Interviewer: The target is a nuclear transport factor 2 family protein from Kibdelosporangium philippinense: MENELFAPDFFSHPLGTTGFEAGKHAWRTLISHFPDYRLVAEDILVDADRVAVRSAVAGIPVPDDGVQPMLIEIFRVADGRFVEAWGLGQGLPLEVLSADS

The starting binder is a nanobody, numbered sequentially rather than by an antibody scheme: EVQLVESGGGLVQAGGSLRLSCAASGSTSNSFMMRWYRQAPGKQRELVASIIGNRLTSYVDSVKGRFTISRDNAENTLYLQMNSLKPEDTAVYYCWDLPDLYDGDAYWGQGTQVTVSS

Predicted structure:
Amino acid sequence: MENELFAPDFFSHPLGTTGFEAGKHAWRTLISHFPDYRLVAEDILVDADRVAVRSAVAGIPVPDDGVQPMLIEIFRVADGRFVEAWGLGQGLPLEVLSADS
Amino acid sequence: EVQLVESGGGLVQAGGSLRLSCAASGSTSNSFMMRWYRQAPGKQRELVASIIGNRLTSYVDSVKGRFTISRDNAENTLYLQMNSLKPEDTAVYYCWDLPDLYDGDAYWGQGTQVTVSS
Repeated sequence: MENELFAPDFFSHPLGTTGFEAGKHAWRTLISHFPDYRLVAEDILVDADRVAVRSAVAGIPVPDDGVQPMLIEIFRVADGRFVEAWGLGQGLPLEVLSADS
Repeated sequence: EVQLVESGGGLVQAGGSLRLSCAASGSTSNSFMMRWYRQAPGKQRELVASIIGNRLTSYVDSVKGRFTISRDNAENTLYLQMNSLKPEDTAVYYCWDLPDLYDGDAYWGQGTQVTVSS
């Protein structure tokens, strides 16, 4: 996909990065470990220039501790593009990102 | 698997109105984001309007106050109401659909011609 969804100066607070390249890399790393990894948006809430998305996480092992994988994100939108994001998740296999080889 | 068919284009005099429709087949009624783009002869395709869900809309400055994007989830249809049309609005208008924010590709329609004569 052409990079029309994210502004060039898009800032990701969870990753601490400008632009979308770090997010693309993280996604590719997760897919390399979990070929069926995907996010499924379950709630989309819109107010003013903000979009909140609650997502289920599919295609990964569910921990025995009963924590269901999920992600909540808030995006700020300007001129039809994402310019800023915040997020918090649980049950995500983030260890594969730090062990990225 | 999603097919988009635009309609409602045509020839109209300056100051007139048109309503474009984009019917999606093979898609869900809950697409994350939909957009209208346009491409004038000899120019690059430009974003005209976006809608997230049914509520968060945005427009390129040149059409603000004249164009309205909307969608009908029950009919799985995207609309662009174009009022106070100007010759500068002449272009092929394309529907764009992003069904899922994270997974899968965006889809493009084949376009519908809008011609505004003075």

Where do they meet?

Designer: On target strands bearing hydrophobic residues such as I44, V46, V51 and F82, along with the N-terminal segment and the loop containing D79 and G80. Every structure and binding effect here is a model's prediction, with no experiment behind it.

Interviewer: In the binder's CDR2, L56 rests on target V46, D49 and V77. What's L56->M likely to do to binding?

Designer: Likely nothing. Methionine keeps those neighbours and adds target R50 and V51, but one flexible hydrophobic chain seems as good as the other. Leucine stays.

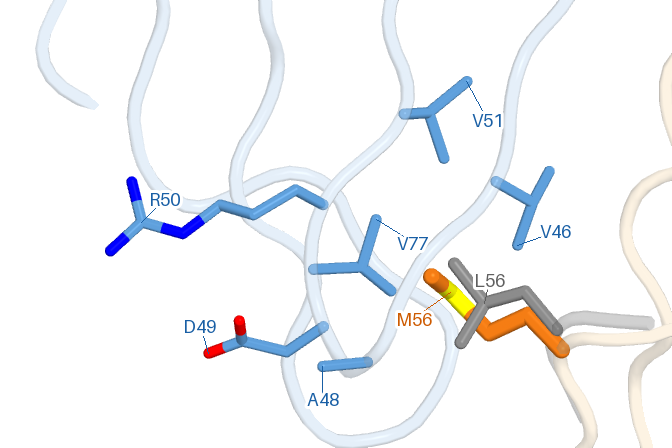
L56->M near target V46, D49 and V77, with the old side chain gray, the new one orange and target residues blue. Throughout, dashed lines are the polar contacts of just the one model drawn; only those that persist from model to model count as bonds in the text.

Interviewer: G104, in CDR3, has no stable target contact. Does G104->L favour binding or disfavour it?

Designer: Favours it, in the model. Leucine only grazes target E2 and L5, but binder Y102 gains a hydrogen bond to target S55, and binder I52 reaches target V77. Replacing glycine may steady the loop. This becomes the working design.

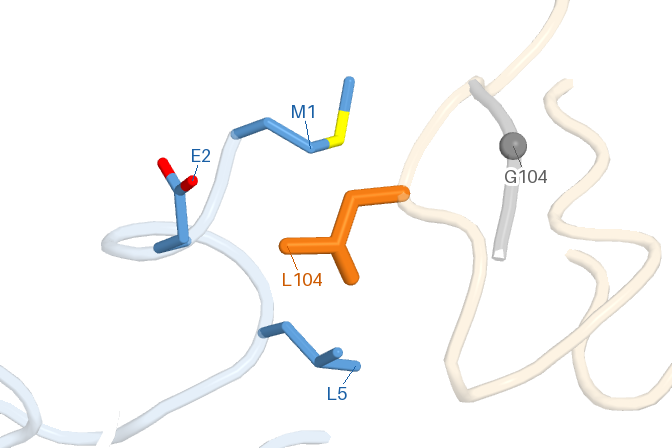
G104->L near target M1, E2 and L5, with the old binder superimposed on the new pose.

Interviewer: In CDR2, R55 brushes target V46 and D47, while S58 lies against target D79 and hydrogen-bonds to the G80 backbone. Is binding preserved with R55->F and S58->N together?

Designer: No, it's predicted to be reduced. Phenylalanine finds no lasting partner, and asparagine touches target D79 and G80 without the hydrogen bond. Either mutation could be responsible, and neither is kept.

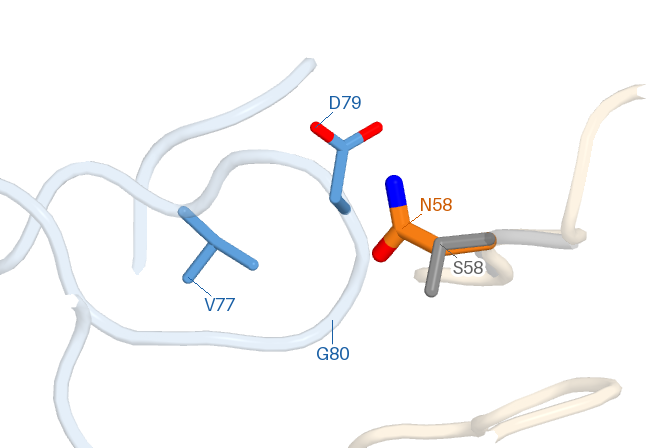
S58->N beside target V77, D79 and G80.

Interviewer: M33, in CDR1, sits against target L5. What does M33->I do to affinity?

Designer: Lowers it, by the prediction. Isoleucine touches target L5 and F82, but binder F32 shifts from target V51 to V53, and binder Y37 loses a hydrogen bond to target E4. Branching near the backbone may disturb the fit.

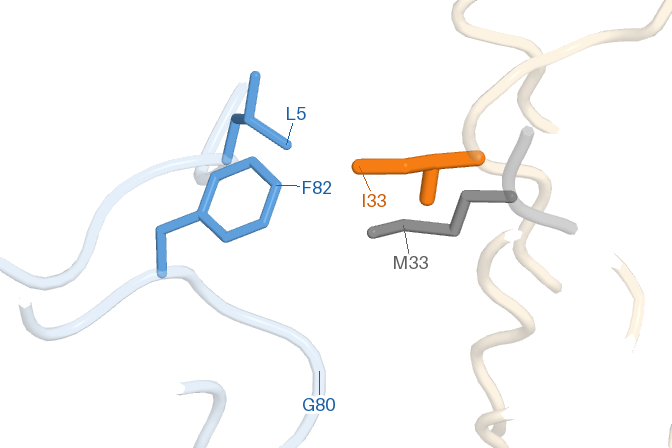
M33->I beside target L5, G80 and F82.

Interviewer: At that same contact with L5, will M33->V let the binder engage more strongly?

Designer: No, the model says less strongly. Valine also touches target L5 and F82, but the pose moves and binder S58 loses its hold on target D79 and G80. Both branched replacements fare worse, suggesting methionine's flexible reach matters, so it stays.

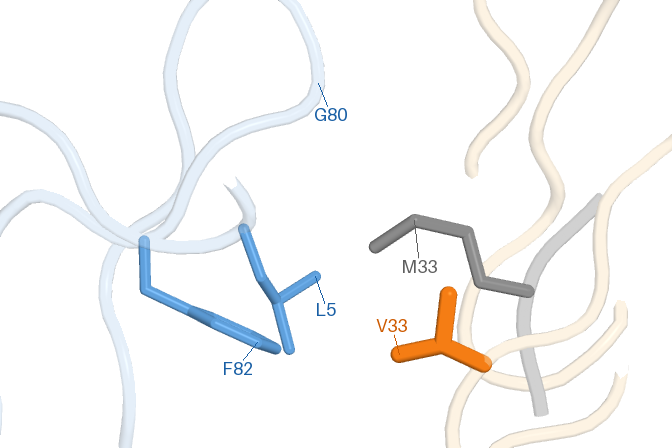
M33->V beside target L5, G80 and F82.

Interviewer: S50, in CDR2, lightly touches target G80. What's S50->D likely to do?

Designer: Likely diminish binding sharply. Aspartate presses against G80, while binder F32 loses target V51 and binder Y102 no longer packs against target S55. Burying a negative charge near target D79 is plausibly costly. Serine stays.

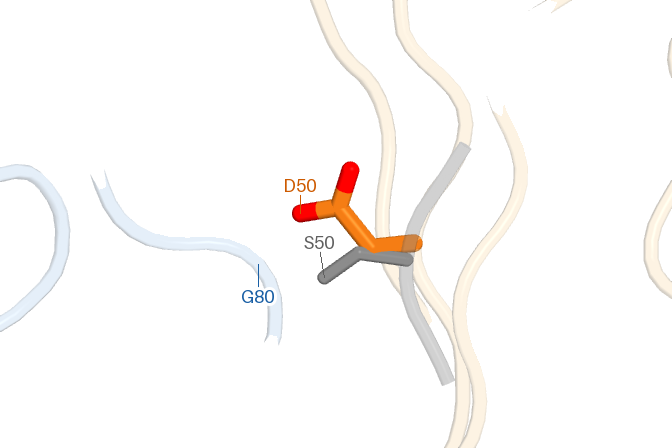
S50->D beside target G80.

Interviewer: G53, also in CDR2, makes no consistent target contact. Does G53->L favour binding or disfavour it?

Designer: The prediction favours it. Leucine lies against target I44, probably covering hydrophobic surface that glycine leaves bare. Binder L101 also trades target F75 for V53. The mutation joins the working design.

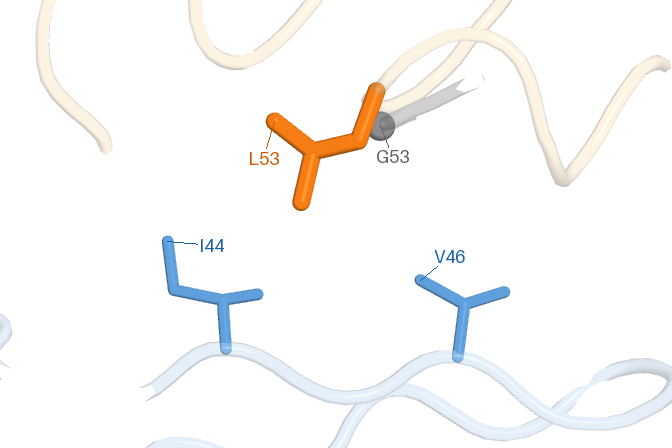
G53->L beside target I44 and V46.

Interviewer: L56 still contacts target V46, D49 and V77, and S58 contacts D79 and G80. Is binding preserved with L56->M plus S58->N?

Designer: Preserved and improved, as modelled. Methionine keeps leucine's partners, and asparagine rests on D79 and G80 without the hydrogen bond. Elsewhere, binder W96 meets target N3, and the backbone of binder D103 hydrogen-bonds to it. The pair may subtly reseat the binder, but neither mutation is isolated on this background. Both enter the working design.

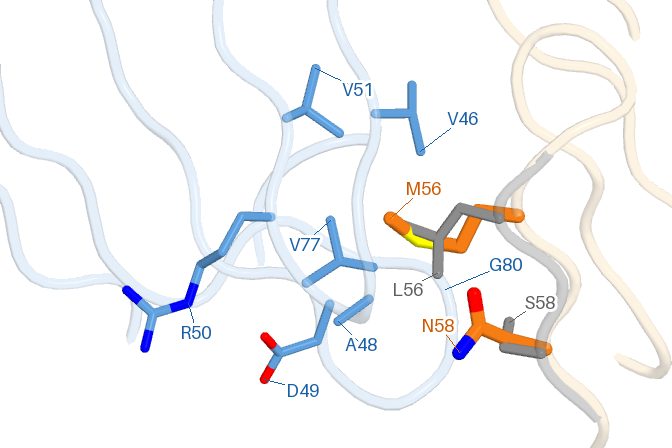
L56->M and S58->N near target V46, D49, V77 and G80.

Interviewer: L101, in CDR3, nestles against target V53 and F82. What does L101->I do to affinity?

Designer: Nothing meaningful; predicted affinity holds steady. Isoleucine keeps F82 and exchanges V53 for F75, apparently an even trade between similarly sized side chains. Leucine remains.

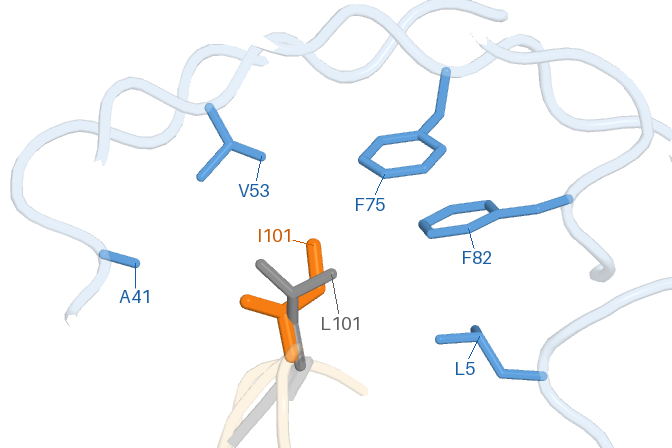
L101->I among target V53, F75 and F82.

Interviewer: Along with L101 on V53 and F82, CDR3 has L104, now skimming target N3 and W27. Will L101->Y with L104->H strengthen engagement?

Designer: No, it's expected to be far weaker. The variant has no reliable pose, so there are no contacts to interpret. Both mutations put polar rings in place of leucines, and either could be the problem. Both are dropped.

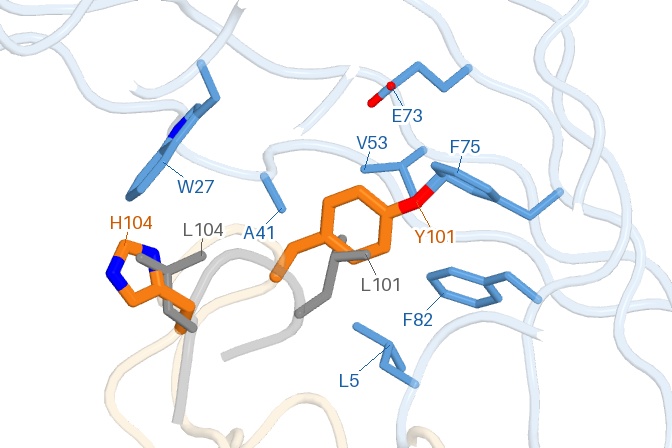
L101->Y and L104->H with target L5, W27, V53, F75 and F82.

Interviewer: Y102, in CDR3, lies against target L39, A41 and S55, hydrogen-bonding to S55 and E73. What's Y102->I likely to do?

Designer: Likely weaken binding greatly. Isoleucine touches only target R38 and L39, both hydrogen bonds vanish, and the W96 and D103 contacts with target N3 go too. This spot seems to need tyrosine's long ring and polar tip, so it stays.

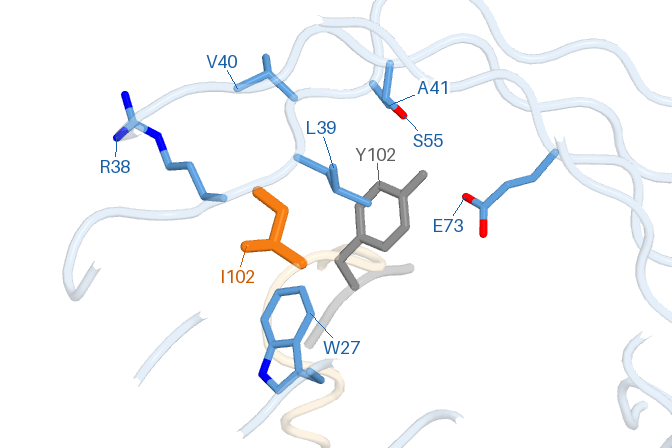
Y102->I near target R38, L39, S55 and E73.

Interviewer: N58 rests on target D79 and G80. Does N58->G favour binding or disfavour it?

Designer: Strongly disfavours it, in the model. Glycine holds no steady contact, and the same N3 contacts disappear. A side chain here probably braces the binder against the target loop. Asparagine stays.

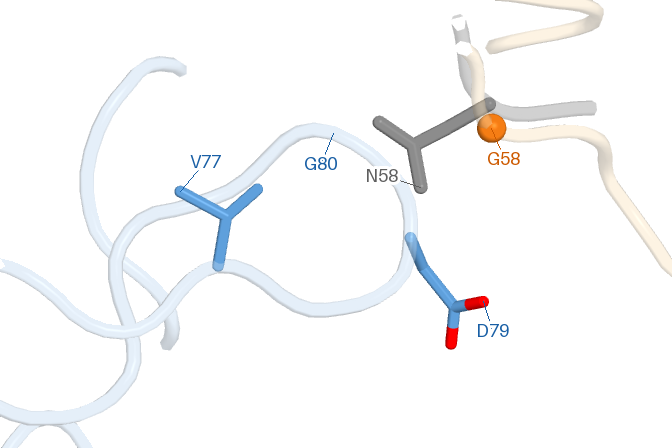
N58->G near target V77, D79 and G80.

Interviewer: I52, in CDR2, only brushes target V46, V51 and V77. Is binding preserved in the I52->M variant?

Designer: No, it's predicted to fall steeply, with no dependable pose. Isoleucine's light contacts don't explain that; perhaps its compact shape supports CDR2. It stays.

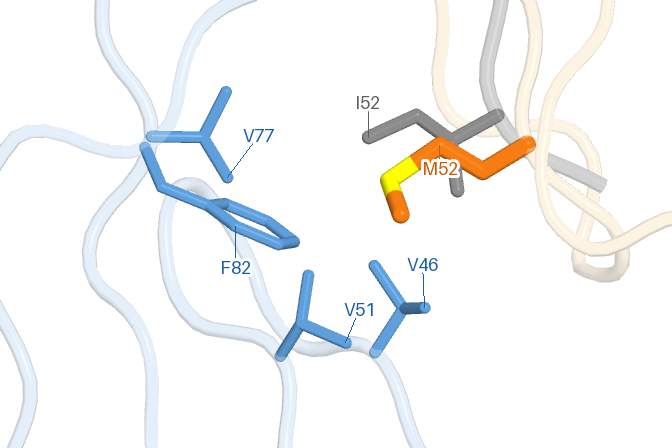
I52->M with target V46, V51, V77 and F82.

Interviewer: In CDR3, L98 touches target L5, and L101 touches V53 and F82. What do L98->V and L101->I together do to affinity?

Designer: Lower it greatly, the model says. Valine loses L5, isoleucine sits on F75 and F82, and the W96 and D103 contacts with target N3 are lost. Since L101->I alone is neutral, the likely cause is valine's shorter reach. Neither is kept.

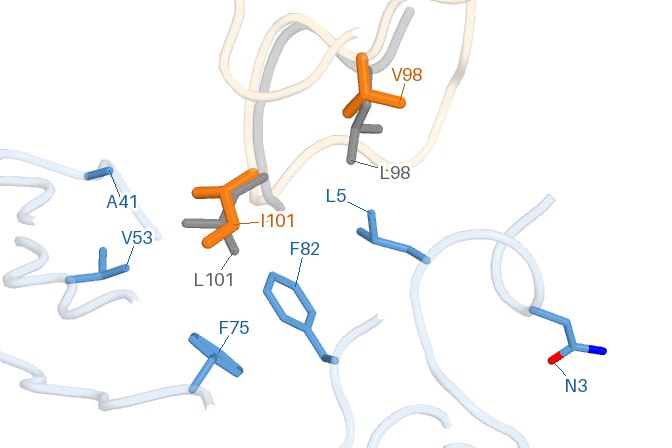
L98->V and L101->I near target N3, L5, F75 and F82.

Interviewer: Again starting from L101 on V53 and F82, will L101->F give stronger engagement?

Designer: No, predicted binding is weaker. Phenylalanine keeps both and adds target F75, yet W96 and D103 again let go of target N3. The larger ring may displace CDR3, so leucine stays.

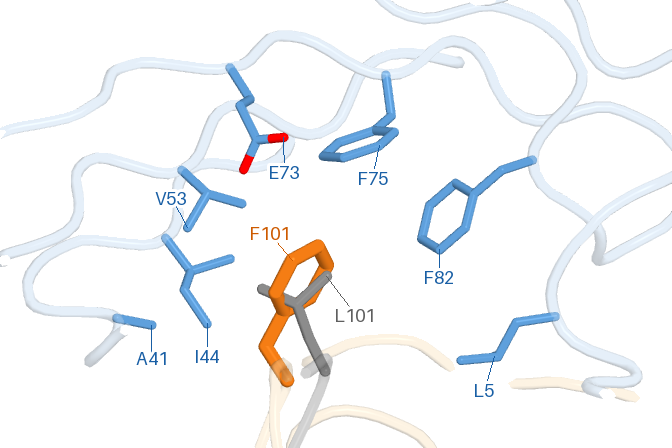
L101->F among target V53, F75 and F82.

Interviewer: With I52 grazing target V46, V51 and V77, and L101 on V53 and F82, what are I52->Y and L101->V likely to do together?

Designer: Likely diminish binding severely, and no convincing pose emerges. Tyrosine may crowd CDR2, or valine may underfill its patch; the pair can't distinguish these. The working design stands.

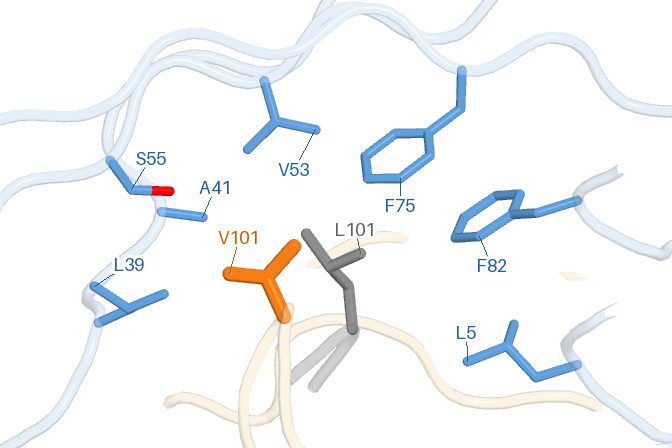
L101->V with target L5, V53, F75 and F82.

Interviewer: F32, in CDR1, covers target I44, V51 and F82. Does F32->I favour binding or disfavour it?

Designer: Heavily disfavours it, as computed. Isoleucine retains only I44, and binder Y37, N58 and W96 lose target E4, D79 and N3, respectively. The broad ring probably bridges the patch in a way isoleucine can't. It stays.

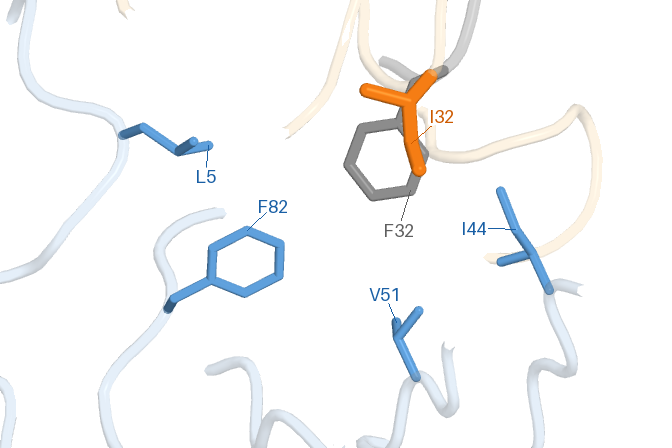
F32->I near target I44, V51 and F82.

Interviewer: R35, in CDR1, hydrogen-bonds to the backbones of target E4 and G80, close to the positive charge of R81. L104 skims target N3 and W27. Is binding preserved with R35->Y and L104->R?

Designer: No, it's predicted to be greatly reduced, without a trustworthy pose. Losing arginine's backbone bonds may outweigh any relief from repulsion, or a charge at 104 may fit poorly. Neither is isolated, and neither is kept.

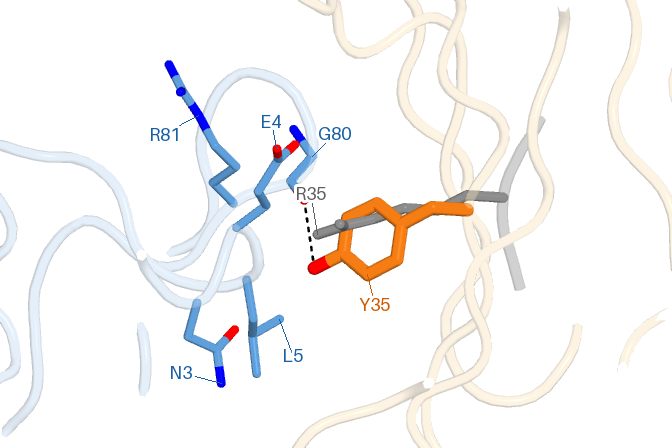
R35->Y with target E4, G80 and R81.

Interviewer: Which design comes out best overall?

Designer: The one carrying G53->L, L56->M, S58->N and G104->L. Its predicted binding is far better than the starting nanobody's, with moderate confidence in the interface. Its sequence is: EVQLVESGGGLVQAGGSLRLSCAASGSTSNSFMMRWYRQAPGKQRELVASIILNRMTNYVDSVKGRFTISRDNAENTLYLQMNSLKPEDTAVYYCWDLPDLYDLDAYWGQGTQVTVSS

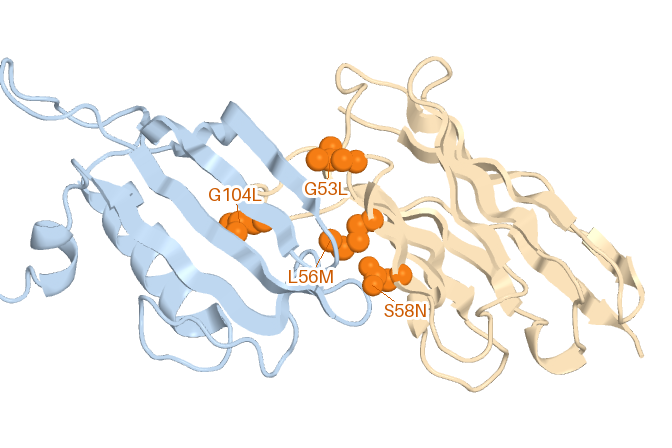
The final complex, with the target pale blue, the binder pale orange and changed side chains as orange spheres.

Interviewer: So what does this target want from a binder?

Designer: The predictions favour well-fitted hydrophobic coverage: binder F32 across target I44, V51 and F82, leucine at 53 on I44, leucine or isoleucine at 101, and the reach of M33 and L98 toward target L5. They also favour compact I52, leucine over glycine at 104, and M56 paired with N58 along the target's V46 to G80 edge.

The modelled polar anchors are binder Y102, bonding to target S55 and E73, and probably R35, bonding to the target backbone. Contacts with target N3 often vanish in poorer variants, so they appear worth preserving.

The predictions argue against isoleucine or valine at 33, aspartate at 50, methionine at 52, glycine at 58, an aromatic ring at 101, and replacing the rings at 32 or 102 with isoleucine. Touching more of the target seems to help only when the rest of the interface stays seated.